# Side-chain replacements in a helical minibinder against ThiS

An arginine at the start of a short helix stands out on the target's surface, offering a partner a positive charge, a long aliphatic stem and an exposed backbone. Near it lie a histidine, a leucine and a strand bearing a phenylalanine. The target is the sulfur carrier protein ThiS from Castellaniella, and the binder is a helical miniprotein of 68 residues.

Target sequence: MNPDDTNPTPNIITVHVNGQPLTVPAGSSLLQVLTHLTAGAEEVDSGRIATALNGQHIARGLRDQTLLTQGDHITTFEPITGG

Starting binder sequence: SNIAELYTPEIAQEVKEDIEILQEALKKAKDPKTKAKIKKMIKVASKDLKEILAHVKEKEKKRGLKNN

Predicted starting complex, target first:
Amino acid sequence: MNPDDTNPTPNIITVHVNGQPLTVPAGSSLLQVLTHLTAGAEEVDSGRIATALNGQHIARGLRDQTLLTQGDHITTFEPITGG
Amino acid sequence: SNIAELYTPEIAQEVKEDIEILQEALKKAKDPKTKAKIKKMIKVASKDLKEILAHVKEKEKKRGLKNN
């Protein structure tokens, strides 16, 4: 039996954003992930992003309370996204 | 308590804006699979908006006694 099961490893989950895998701490919110991702996209219309979690639309004001779990799929929709 | 207790007029307005974003994305989409995904999300968000507005209207009746 592998004793590594007792190793104090941080809980990390994998989610997908537009098909791209992303590792985040367990307990991360949708808001935290989107804020991090959009902070690096300076030419994007940052105020105009619609999101879905596992096919369910999530209003912007509810993102903070939407906690992610292992294997979640996040989709973003932007009016000016090229791709 | 559930997520519906967070439904406010502000959340409803955000969902309306998200539907506009989705409609604009639909106009620019070229791929049929992408178009279908966006159309589905518009339907989902429109249903959510309807439920949010109904909940907000119900809260406004109760708020007439107290809560702003």
């Amino acid at each position: 039996m592998n004793p590594d099961d007792t190793n104090p490893t941080p809980n990390i989950i994998t989610v997908h954003v537009n098909g791209q895998p992303l590792t985040v701490p367990a307990g991360s919110s949708l808001l935290q992930v989107l804020t991090h991702l959009t902070a690096g996209a300076e030419e994007v219309d940052s105020g105009r992003i619609a999101t879905a979690l596992n096919g369910q639309h999530i209003a912007r004001g509810l993102r903070d309370q939407t906690l992610l779990t292992q294997g979640d799929h996040i989709t973003t929709f932007e009016p000016i996204t090229g791709g | 308590s559930n997520i519906a207790e967070l439904y406010t007029p502000e959340i409803a307005q955000e969902v309306k804006e998200d539907i506009e974003i989705l409609q604009e994305a639909l106009k620019k989409a070229k791929d049929p699979k992408t178009k279908a995904k966006i159309k589905k999300m518009i339907k989902v968000a429109s249903k959510d908006l309807k439920e949010i507005l109904a909940h907000v209207k119900e809260k406004e009746k109760k708020r007439g006694l107290k809560n702003n």

All structures and outcomes described here are computed predictions, and none has been tested by experiment. Each round makes one or two replacements in the best binder so far, called the incumbent, and is judged against it.

## The Phe77 patch, the Leu62 patch and the periphery

Round 1 puts valine in place of Ala25, a residue of the binder's second helix that only grazes the target's Glu78. The variant comes out ahead in the prediction and becomes the incumbent. Val25 rests against target Phe77, Glu78 and Pro79. Its extra methyl groups probably reach a nonpolar surface that alanine is too short to cover.

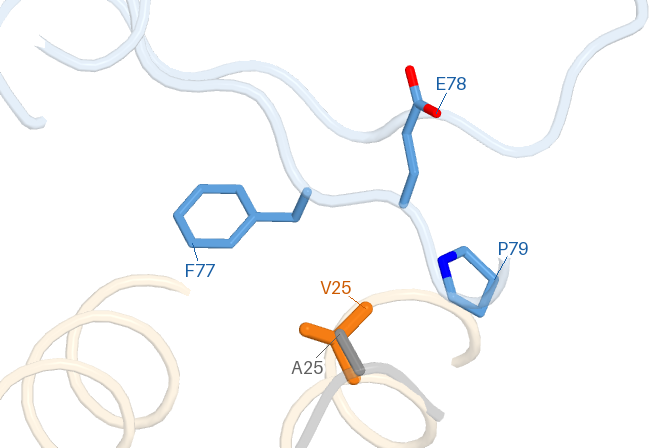
Valine in place of Ala25 beside target Phe77, Glu78 and Pro79, with the old side chain gray, the new one orange and the target's residues blue. These views use one predicted model apiece and draw its polar contacts as dashes; the text goes by what most predictions agree on, which may be fewer bonds.

Round 2 tries lysine in place of Leu53, on the binder's third helix and without lasting contact with the target. Predicted binding is essentially unchanged, and the incumbent stays. The lysine also keeps clear of the target, which may explain why its charge matters little, although binder Val25 loses its contact with target Phe77 in this model.

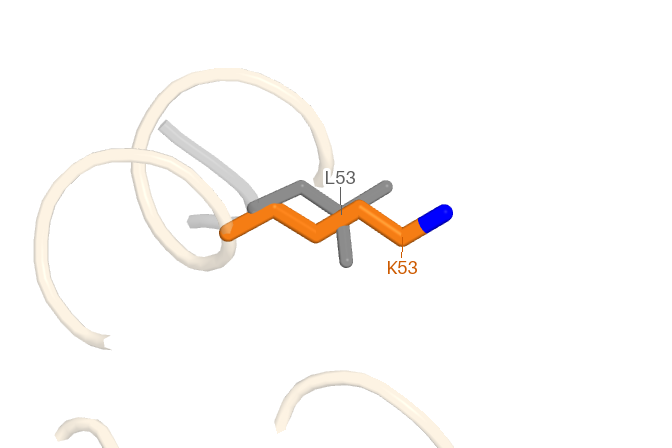
Lysine in place of Leu53, with no target residue near enough to be drawn.

Round 3 combines asparagine in place of Leu6 with glutamate in place of Ile11. Both original residues lie against the target's Leu62, Leu6 from the first helix and Ile11 from the second, and Ile11 also covers target Gly61. Predicted binding is far weaker, and neither replacement is kept. The variant cannot be placed reliably on the target. Polar groups are costly to bury against a leucine, a plausible cause, though this round does not separate the two replacements.

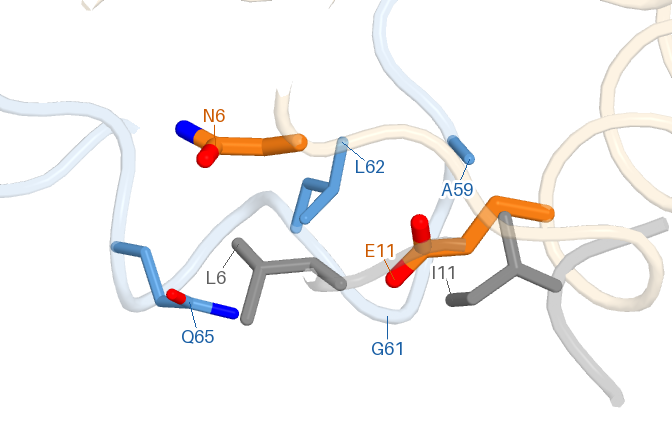
Asparagine in place of Leu6 and glutamate in place of Ile11, near target Gly61, Leu62 and Gln65.

Round 4 brings methionine in place of Ile3, which leans on target Leu62, and glutamine in place of Lys28, which just brushes target Pro79. The pair is expected to help, and both are carried forward. Met3 hardly reaches Leu62, while Gln28 lies along the target's Pro79 and Ile80 and hydrogen bonds to the Ile80 backbone. Binder Met41 loses contact with target Gln56. The new hydrogen bond is an attractive explanation, but neither replacement is tested alone.

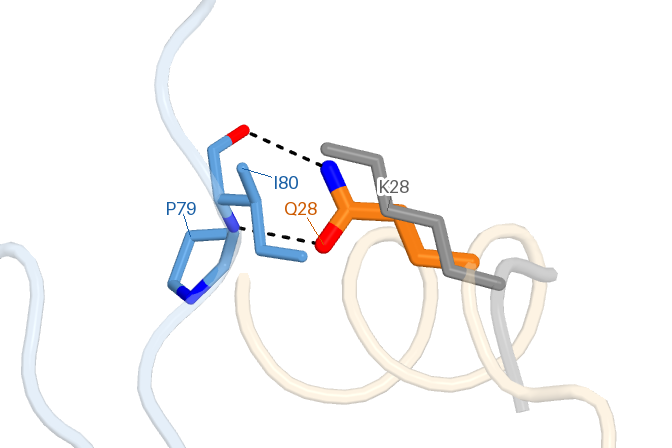
Glutamine in place of Lys28, beside target Pro79 and Ile80.

In round 5, aspartate stands in place of Glu24, which forms a salt bridge with the target's Arg48 and touches its Pro79. The prediction is about level, so Glu24 remains. Asp24 keeps the salt bridge and gives up the proline contact, suggesting that the extra methylene of glutamate contributes little.

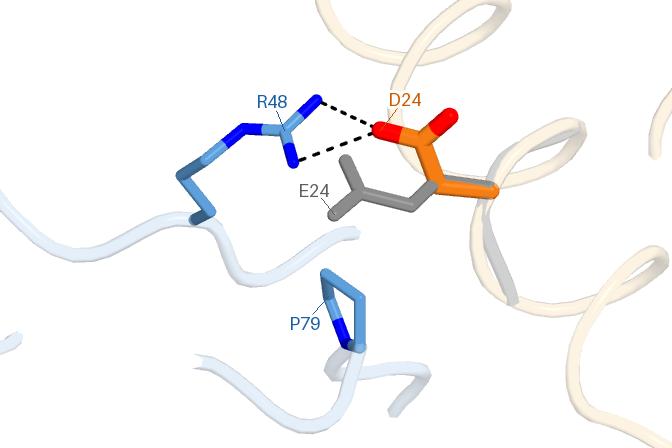
Aspartate in place of Glu24, with target Arg48 and Pro79.

Round 6 places alanine in place of Val25, which sits against target Phe77, Glu78 and Pro79. This variant comes out far behind in the prediction, and valine is retained. Ala25 only skims Glu78 and Pro79, and a salt bridge that appears between binder Glu17 and target Arg60 does not make up the difference. Together with round 1, this points to the value of filling the space beside the phenylalanine and proline rings.

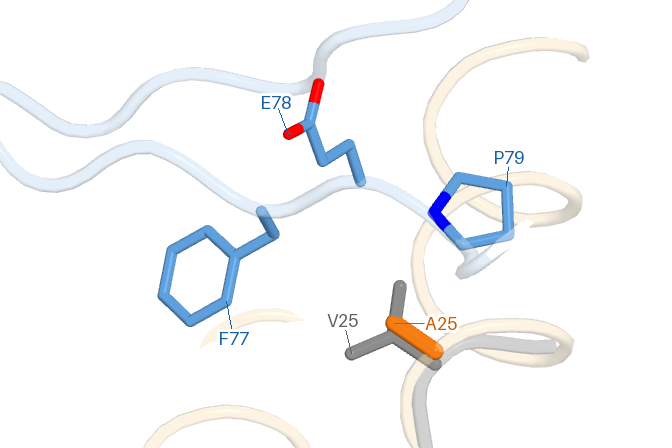
Alanine in place of Val25, facing target Phe77, Glu78 and Pro79.

## The central strands and His57

Round 7 tests serine in place of Leu22, which covers Ala50 and Phe77 on the target's strands. The replacement is expected to hurt badly and is dropped. No dependable arrangement of the complex emerges. A small hydroxyl-bearing side chain presumably leaves a gap over this hydrophobic part of the site.

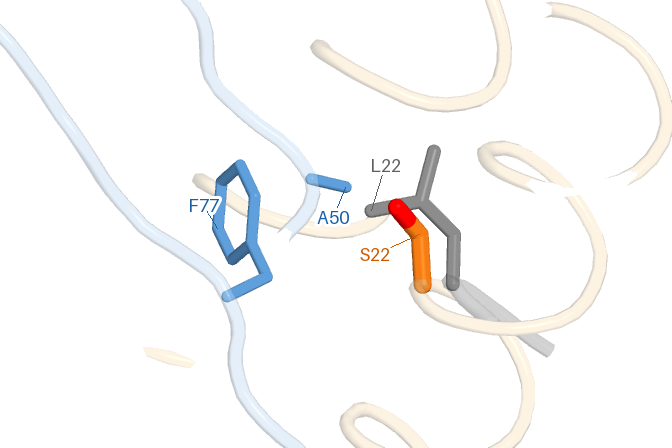
Serine in place of Leu22, opposite target Ala50 and Phe77.

Round 8 has glutamine in place of Asp18. The aspartate touches the target's Ala50 and His57, hydrogen bonds to that histidine and forms a salt bridge with target Arg60. Predicted binding is much weaker, so Asp18 stays. Gln18 preserves the packing and the hydrogen bond and even reaches target Ala59, but a neutral amide cannot form the salt bridge. The missing negative charge is the likely cause.

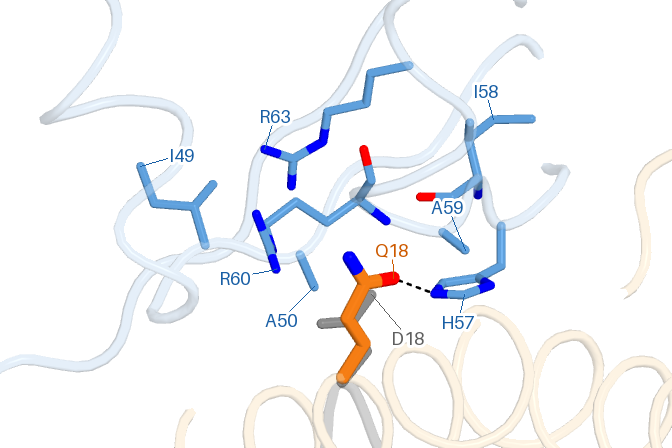
Glutamine in place of Asp18, among target residues including Ala50, His57, Ala59 and Arg60.

Round 9 introduces leucine in place of Ala45, where the binder's third helix meets target His57. The design falls far behind in the prediction and is set aside. Leu45 still touches the histidine, but binder Val15 no longer does, and binder Met41 parts from target Gly55. The larger side chain may wedge the surfaces apart where alanine allows a close approach.

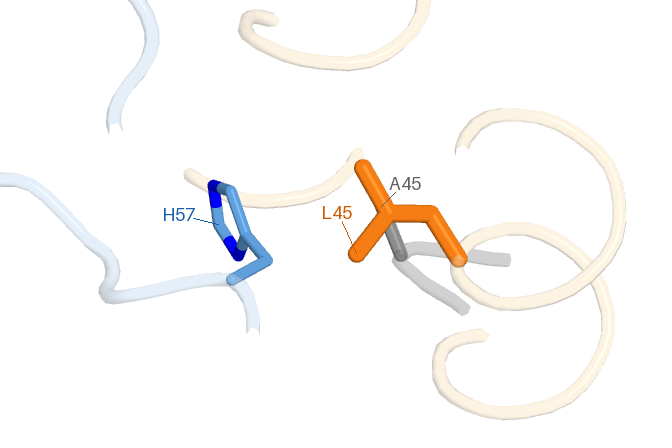
Leucine in place of Ala45, next to target His57.

In round 10 the replacement is phenylalanine in place of Ile38, a third-helix residue that rests on target Phe77. It is expected to hurt severely, and the incumbent stands. The modelled complex is too uncertain to supply contacts. One possibility is that the rigid ring does not fit the space isoleucine occupies, hydrophobic though both are.

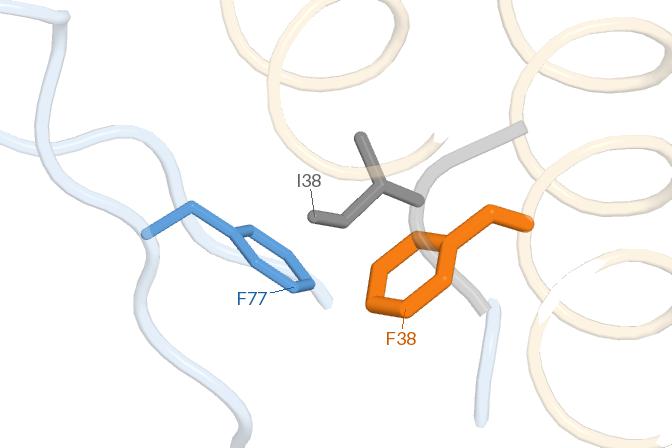
Phenylalanine in place of Ile38, next to target Phe77.

## The Arg60 helix and its surroundings

Round 11 pairs tyrosine in place of Ile11 with phenylalanine in place of Glu17. Ile11 covers target Gly61 and Leu62, while Glu17 has no persistent partner in the incumbent's model. Predicted binding is far weaker, and both are discarded. Tyr11 spreads over the target's Ala59, Gly61 and Leu62, and Phe17 lies on its Arg60. Other contacts shift: binder Asp18 leaves target Ala50 and gains a hydrogen bond to the Arg60 backbone, and binder Val15 and Met41 lose target His57 and Gly55, respectively. The added bulk may disturb the fit, but neither ring can be singled out.

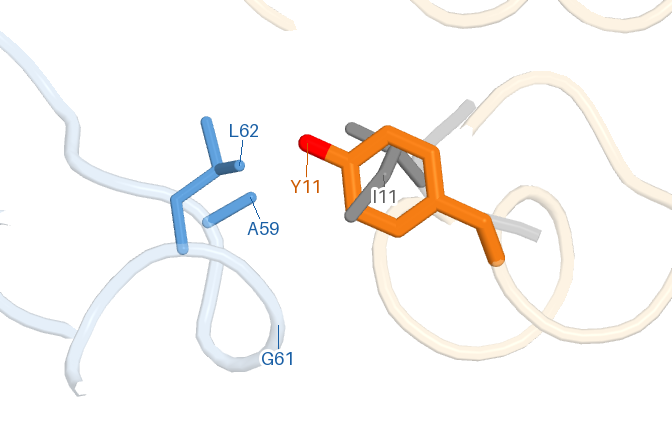
Tyrosine in place of Ile11, by target Ala59, Gly61 and Leu62.

Round 12 puts alanine in place of Glu14, which lies against target Arg60 and hydrogen bonds to the backbone of Arg60 and Gly61. The variant comes out far behind in the prediction and is not kept. Its position on the target is poorly defined. A carboxylate suits the free backbone NH groups at the start of a helix, so alanine probably removes an anchor that helps orient the binder.

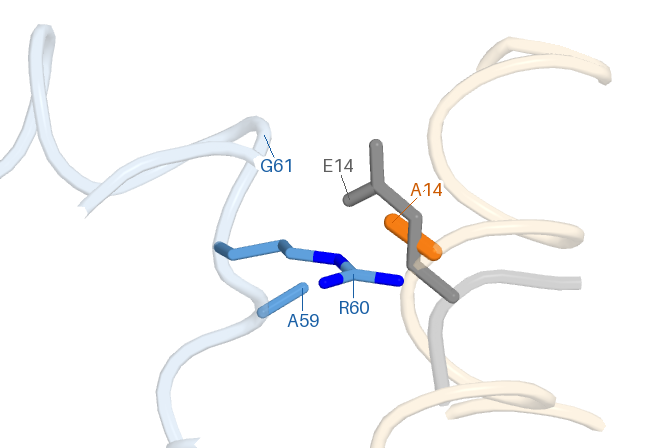
Alanine in place of Glu14, by target Ala59, Arg60 and Gly61.

Round 13 joins glutamine in place of Ile11, the partner of target Gly61 and Leu62, with glutamate in place of Gln28, which touches target Pro79 and Ile80 and bonds to the latter's backbone. Together they are expected to hurt greatly, leaving the incumbent as it is. No trustworthy binding geometry results. Position 11 becomes polar and position 28 loses its side-chain hydrogen bond donor, and either could contribute.

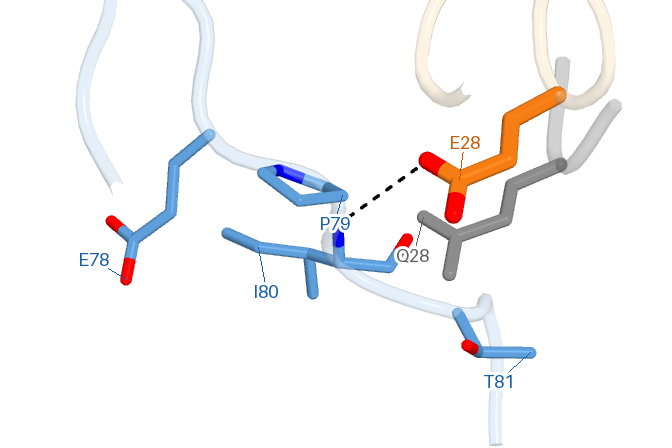
Glutamate in place of Gln28, near target Glu78, Pro79, Ile80 and Thr81.

Round 14 tries alanine in place of Val15, a second-helix residue in contact with target His57. Predicted binding is stronger, and this design becomes the incumbent. Ala15 scarcely meets the histidine, which now forms a hydrogen bond with the binder's Asp48. Binder Met3 gains contact with target Gln65 and binder Tyr7 with target Leu62, while binder Met41 loses target Gly55. Less bulk at position 15 seems to let neighbouring parts of the binder settle closer.

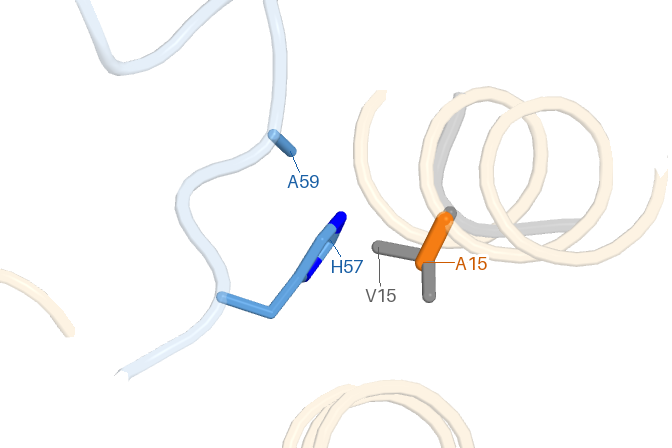
Alanine in place of Val15, beside target His57 and Ala59.

Round 15 has aspartate in place of Glu17, which in this incumbent lies along target Arg60 and forms a salt bridge with it. The prediction hardly moves, and Glu17 is retained. The shorter Asp17 makes no sustained contact with the target. This salt bridge comes and goes between models and appears dispensable, perhaps because binder Asp18 already pairs with the arginine.

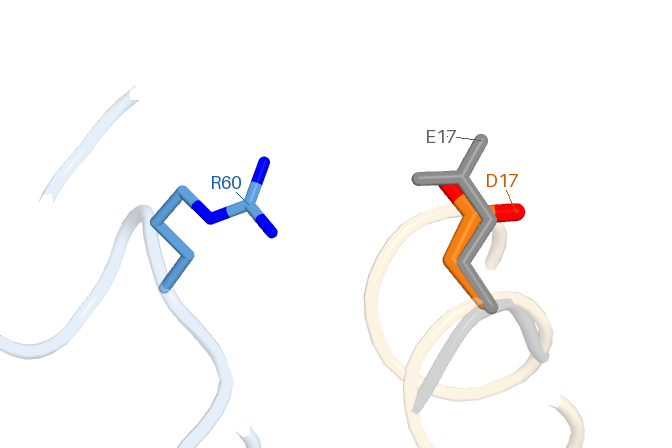
Aspartate in place of Glu17, near target Arg60.

Round 16 combines arginine in place of Glu14 with aspartate in place of Glu24. The former glutamate holds the backbone of target Arg60 and Gly61, and the latter engages target Arg48 and Pro79. The combination comes out behind in the prediction and is dropped. Arg14 still lies against Arg60 but loses the backbone hydrogen bonds, whereas Asp24 keeps its partners. Since Asp24 alone makes little difference in round 5, position 14 is the likelier cause. The setback is milder than with alanine there, possibly because some packing survives and binder Asp18 picks up the Arg60 backbone.

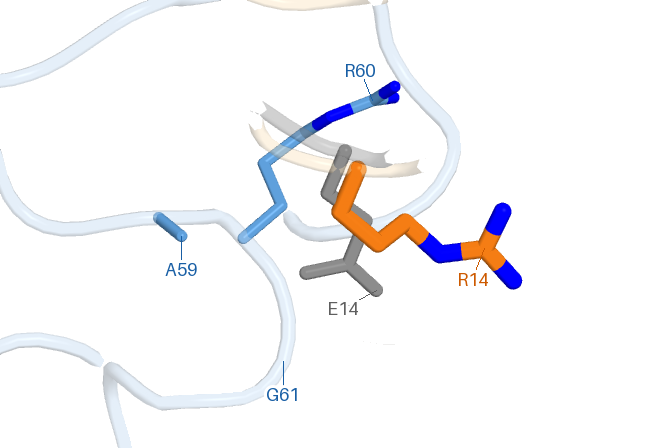
Arginine in place of Glu14, with target Ala59, Arg60 and Gly61.

Round 17 examines glutamine in place of Ile11 by itself, at the contact with target Gly61 and Leu62. Predicted binding is much weaker, and isoleucine stays. The binder finds no convincing placement on the target. This replacement could therefore account for round 13 alone, leaving the effect of glutamate at position 28 unknown. Every variant at position 11 is consistent with a preference for a compact hydrophobic side chain over the glycine and leucine.

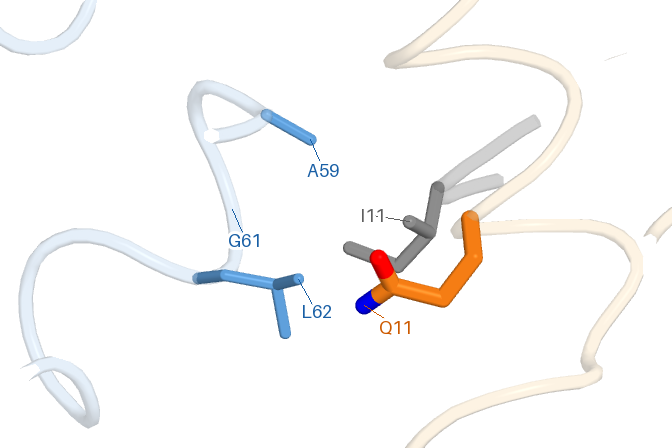
Glutamine in place of Ile11, with target Ala59, Gly61 and Leu62.

## The surface between Arg60 and Arg48

Round 18 sets glutamate in place of Asp18 and valine in place of Leu22. Asp18 engages the target's Ala50, His57 and Arg60, and Leu22 covers its Ala50 and Phe77. The variant draws level in the prediction, so the incumbent remains. Glu18 keeps the hydrogen bond to His57, touches Ala50, Ala59 and Arg60, and forms its salt bridge with target Arg63 instead. It also bonds to the Arg60 backbone, which binder Glu14 releases. Val22 retains only Phe77. Set beside rounds 7 and 8, this suggests that charge at position 18 and hydrophobicity at position 22 matter more than exact length, although the two replacements may offset each other.

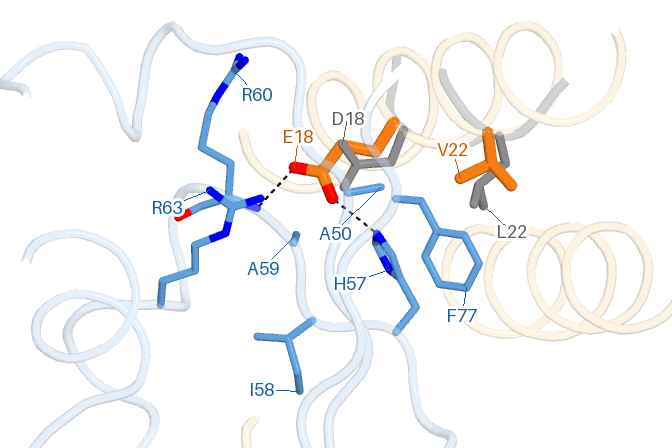
Glutamate in place of Asp18 and valine in place of Leu22, among target residues including Ala50, His57, Arg60, Arg63 and Phe77.

Round 19 brings lysine in place of Glu17, a salt bridge partner of target Arg60, and arginine in place of Ile21, which rests on target Arg48 and Pro79. The pair is expected to hurt substantially and is not adopted. The complex is not modelled with enough certainty to read its contacts. Repulsion from the target's arginines and lost nonpolar packing at position 21 are both plausible, and their shares cannot be separated.

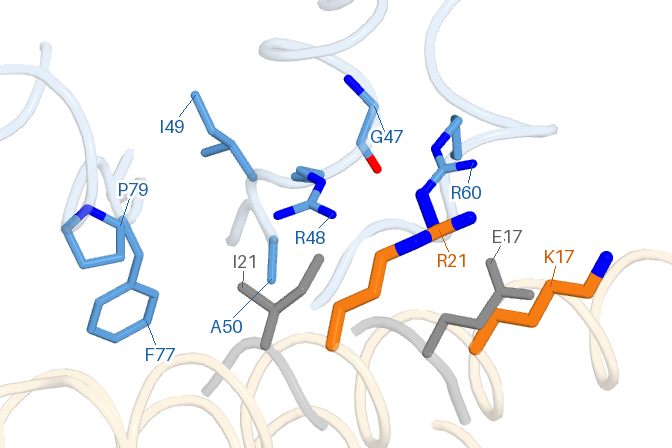
Lysine in place of Glu17 and arginine in place of Ile21, near target residues including Arg48, Ala50, Arg60 and Pro79.

## The whole interface

The best design is the incumbent from round 14, which differs from the start by Met3, Ala15, Val25 and Gln28. It comes out far ahead of the starting binder in the prediction, and its interface is modelled with confidence.

Final binder sequence: SNMAELYTPEIAQEAKEDIEILQEVLKQAKDPKTKAKIKKMIKVASKDLKEILAHVKEKEKKRGLKNN

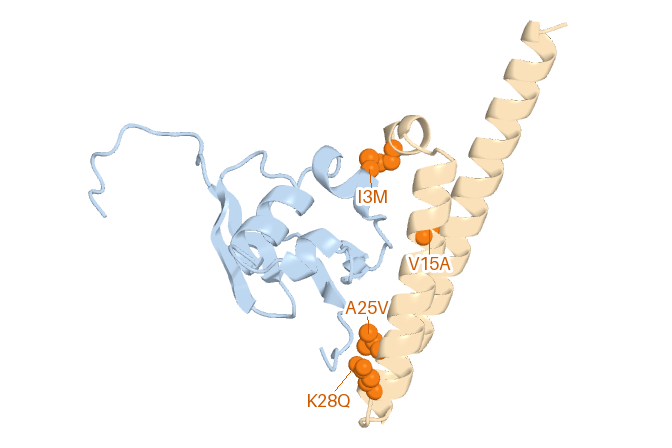
The final complex, with the target pale blue, the binder pale orange and the side chains that differ from the start shown as orange spheres.

The predictions favor a binder that sets acidic side chains between two hydrophobic patches. In the middle, binder Glu14 caps the target backbone at Arg60 and Gly61, and a carboxylate at position 18 links target His57 with a nearby arginine. The acids at binder positions 17 and 24 are more forgiving, and each can be shortened with little predicted effect.

On one side, the target's Gly61 and Leu62 are best served by a compact nonpolar residue such as Ile11, with binder Met3, Leu6 and Tyr7 around it. On the other, the target's Phe77 and Pro79 favor aliphatic side chains, supplied by Ile21, Leu22, Val25, Ile38 and Met41. Binder Gln28 extends this edge to the backbone of target Ile80, though its predicted benefit is seen only together with Met3. Next to target His57, alanine is preferred at binder positions 15 and 45.

The predictions argue against polar residues at binder positions 11 and 22, loss of the negative charge at 14 or 18, alanine at 25, phenylalanine at 38, positive charges at 17 and 21 together, and added bulk beside the target's His57.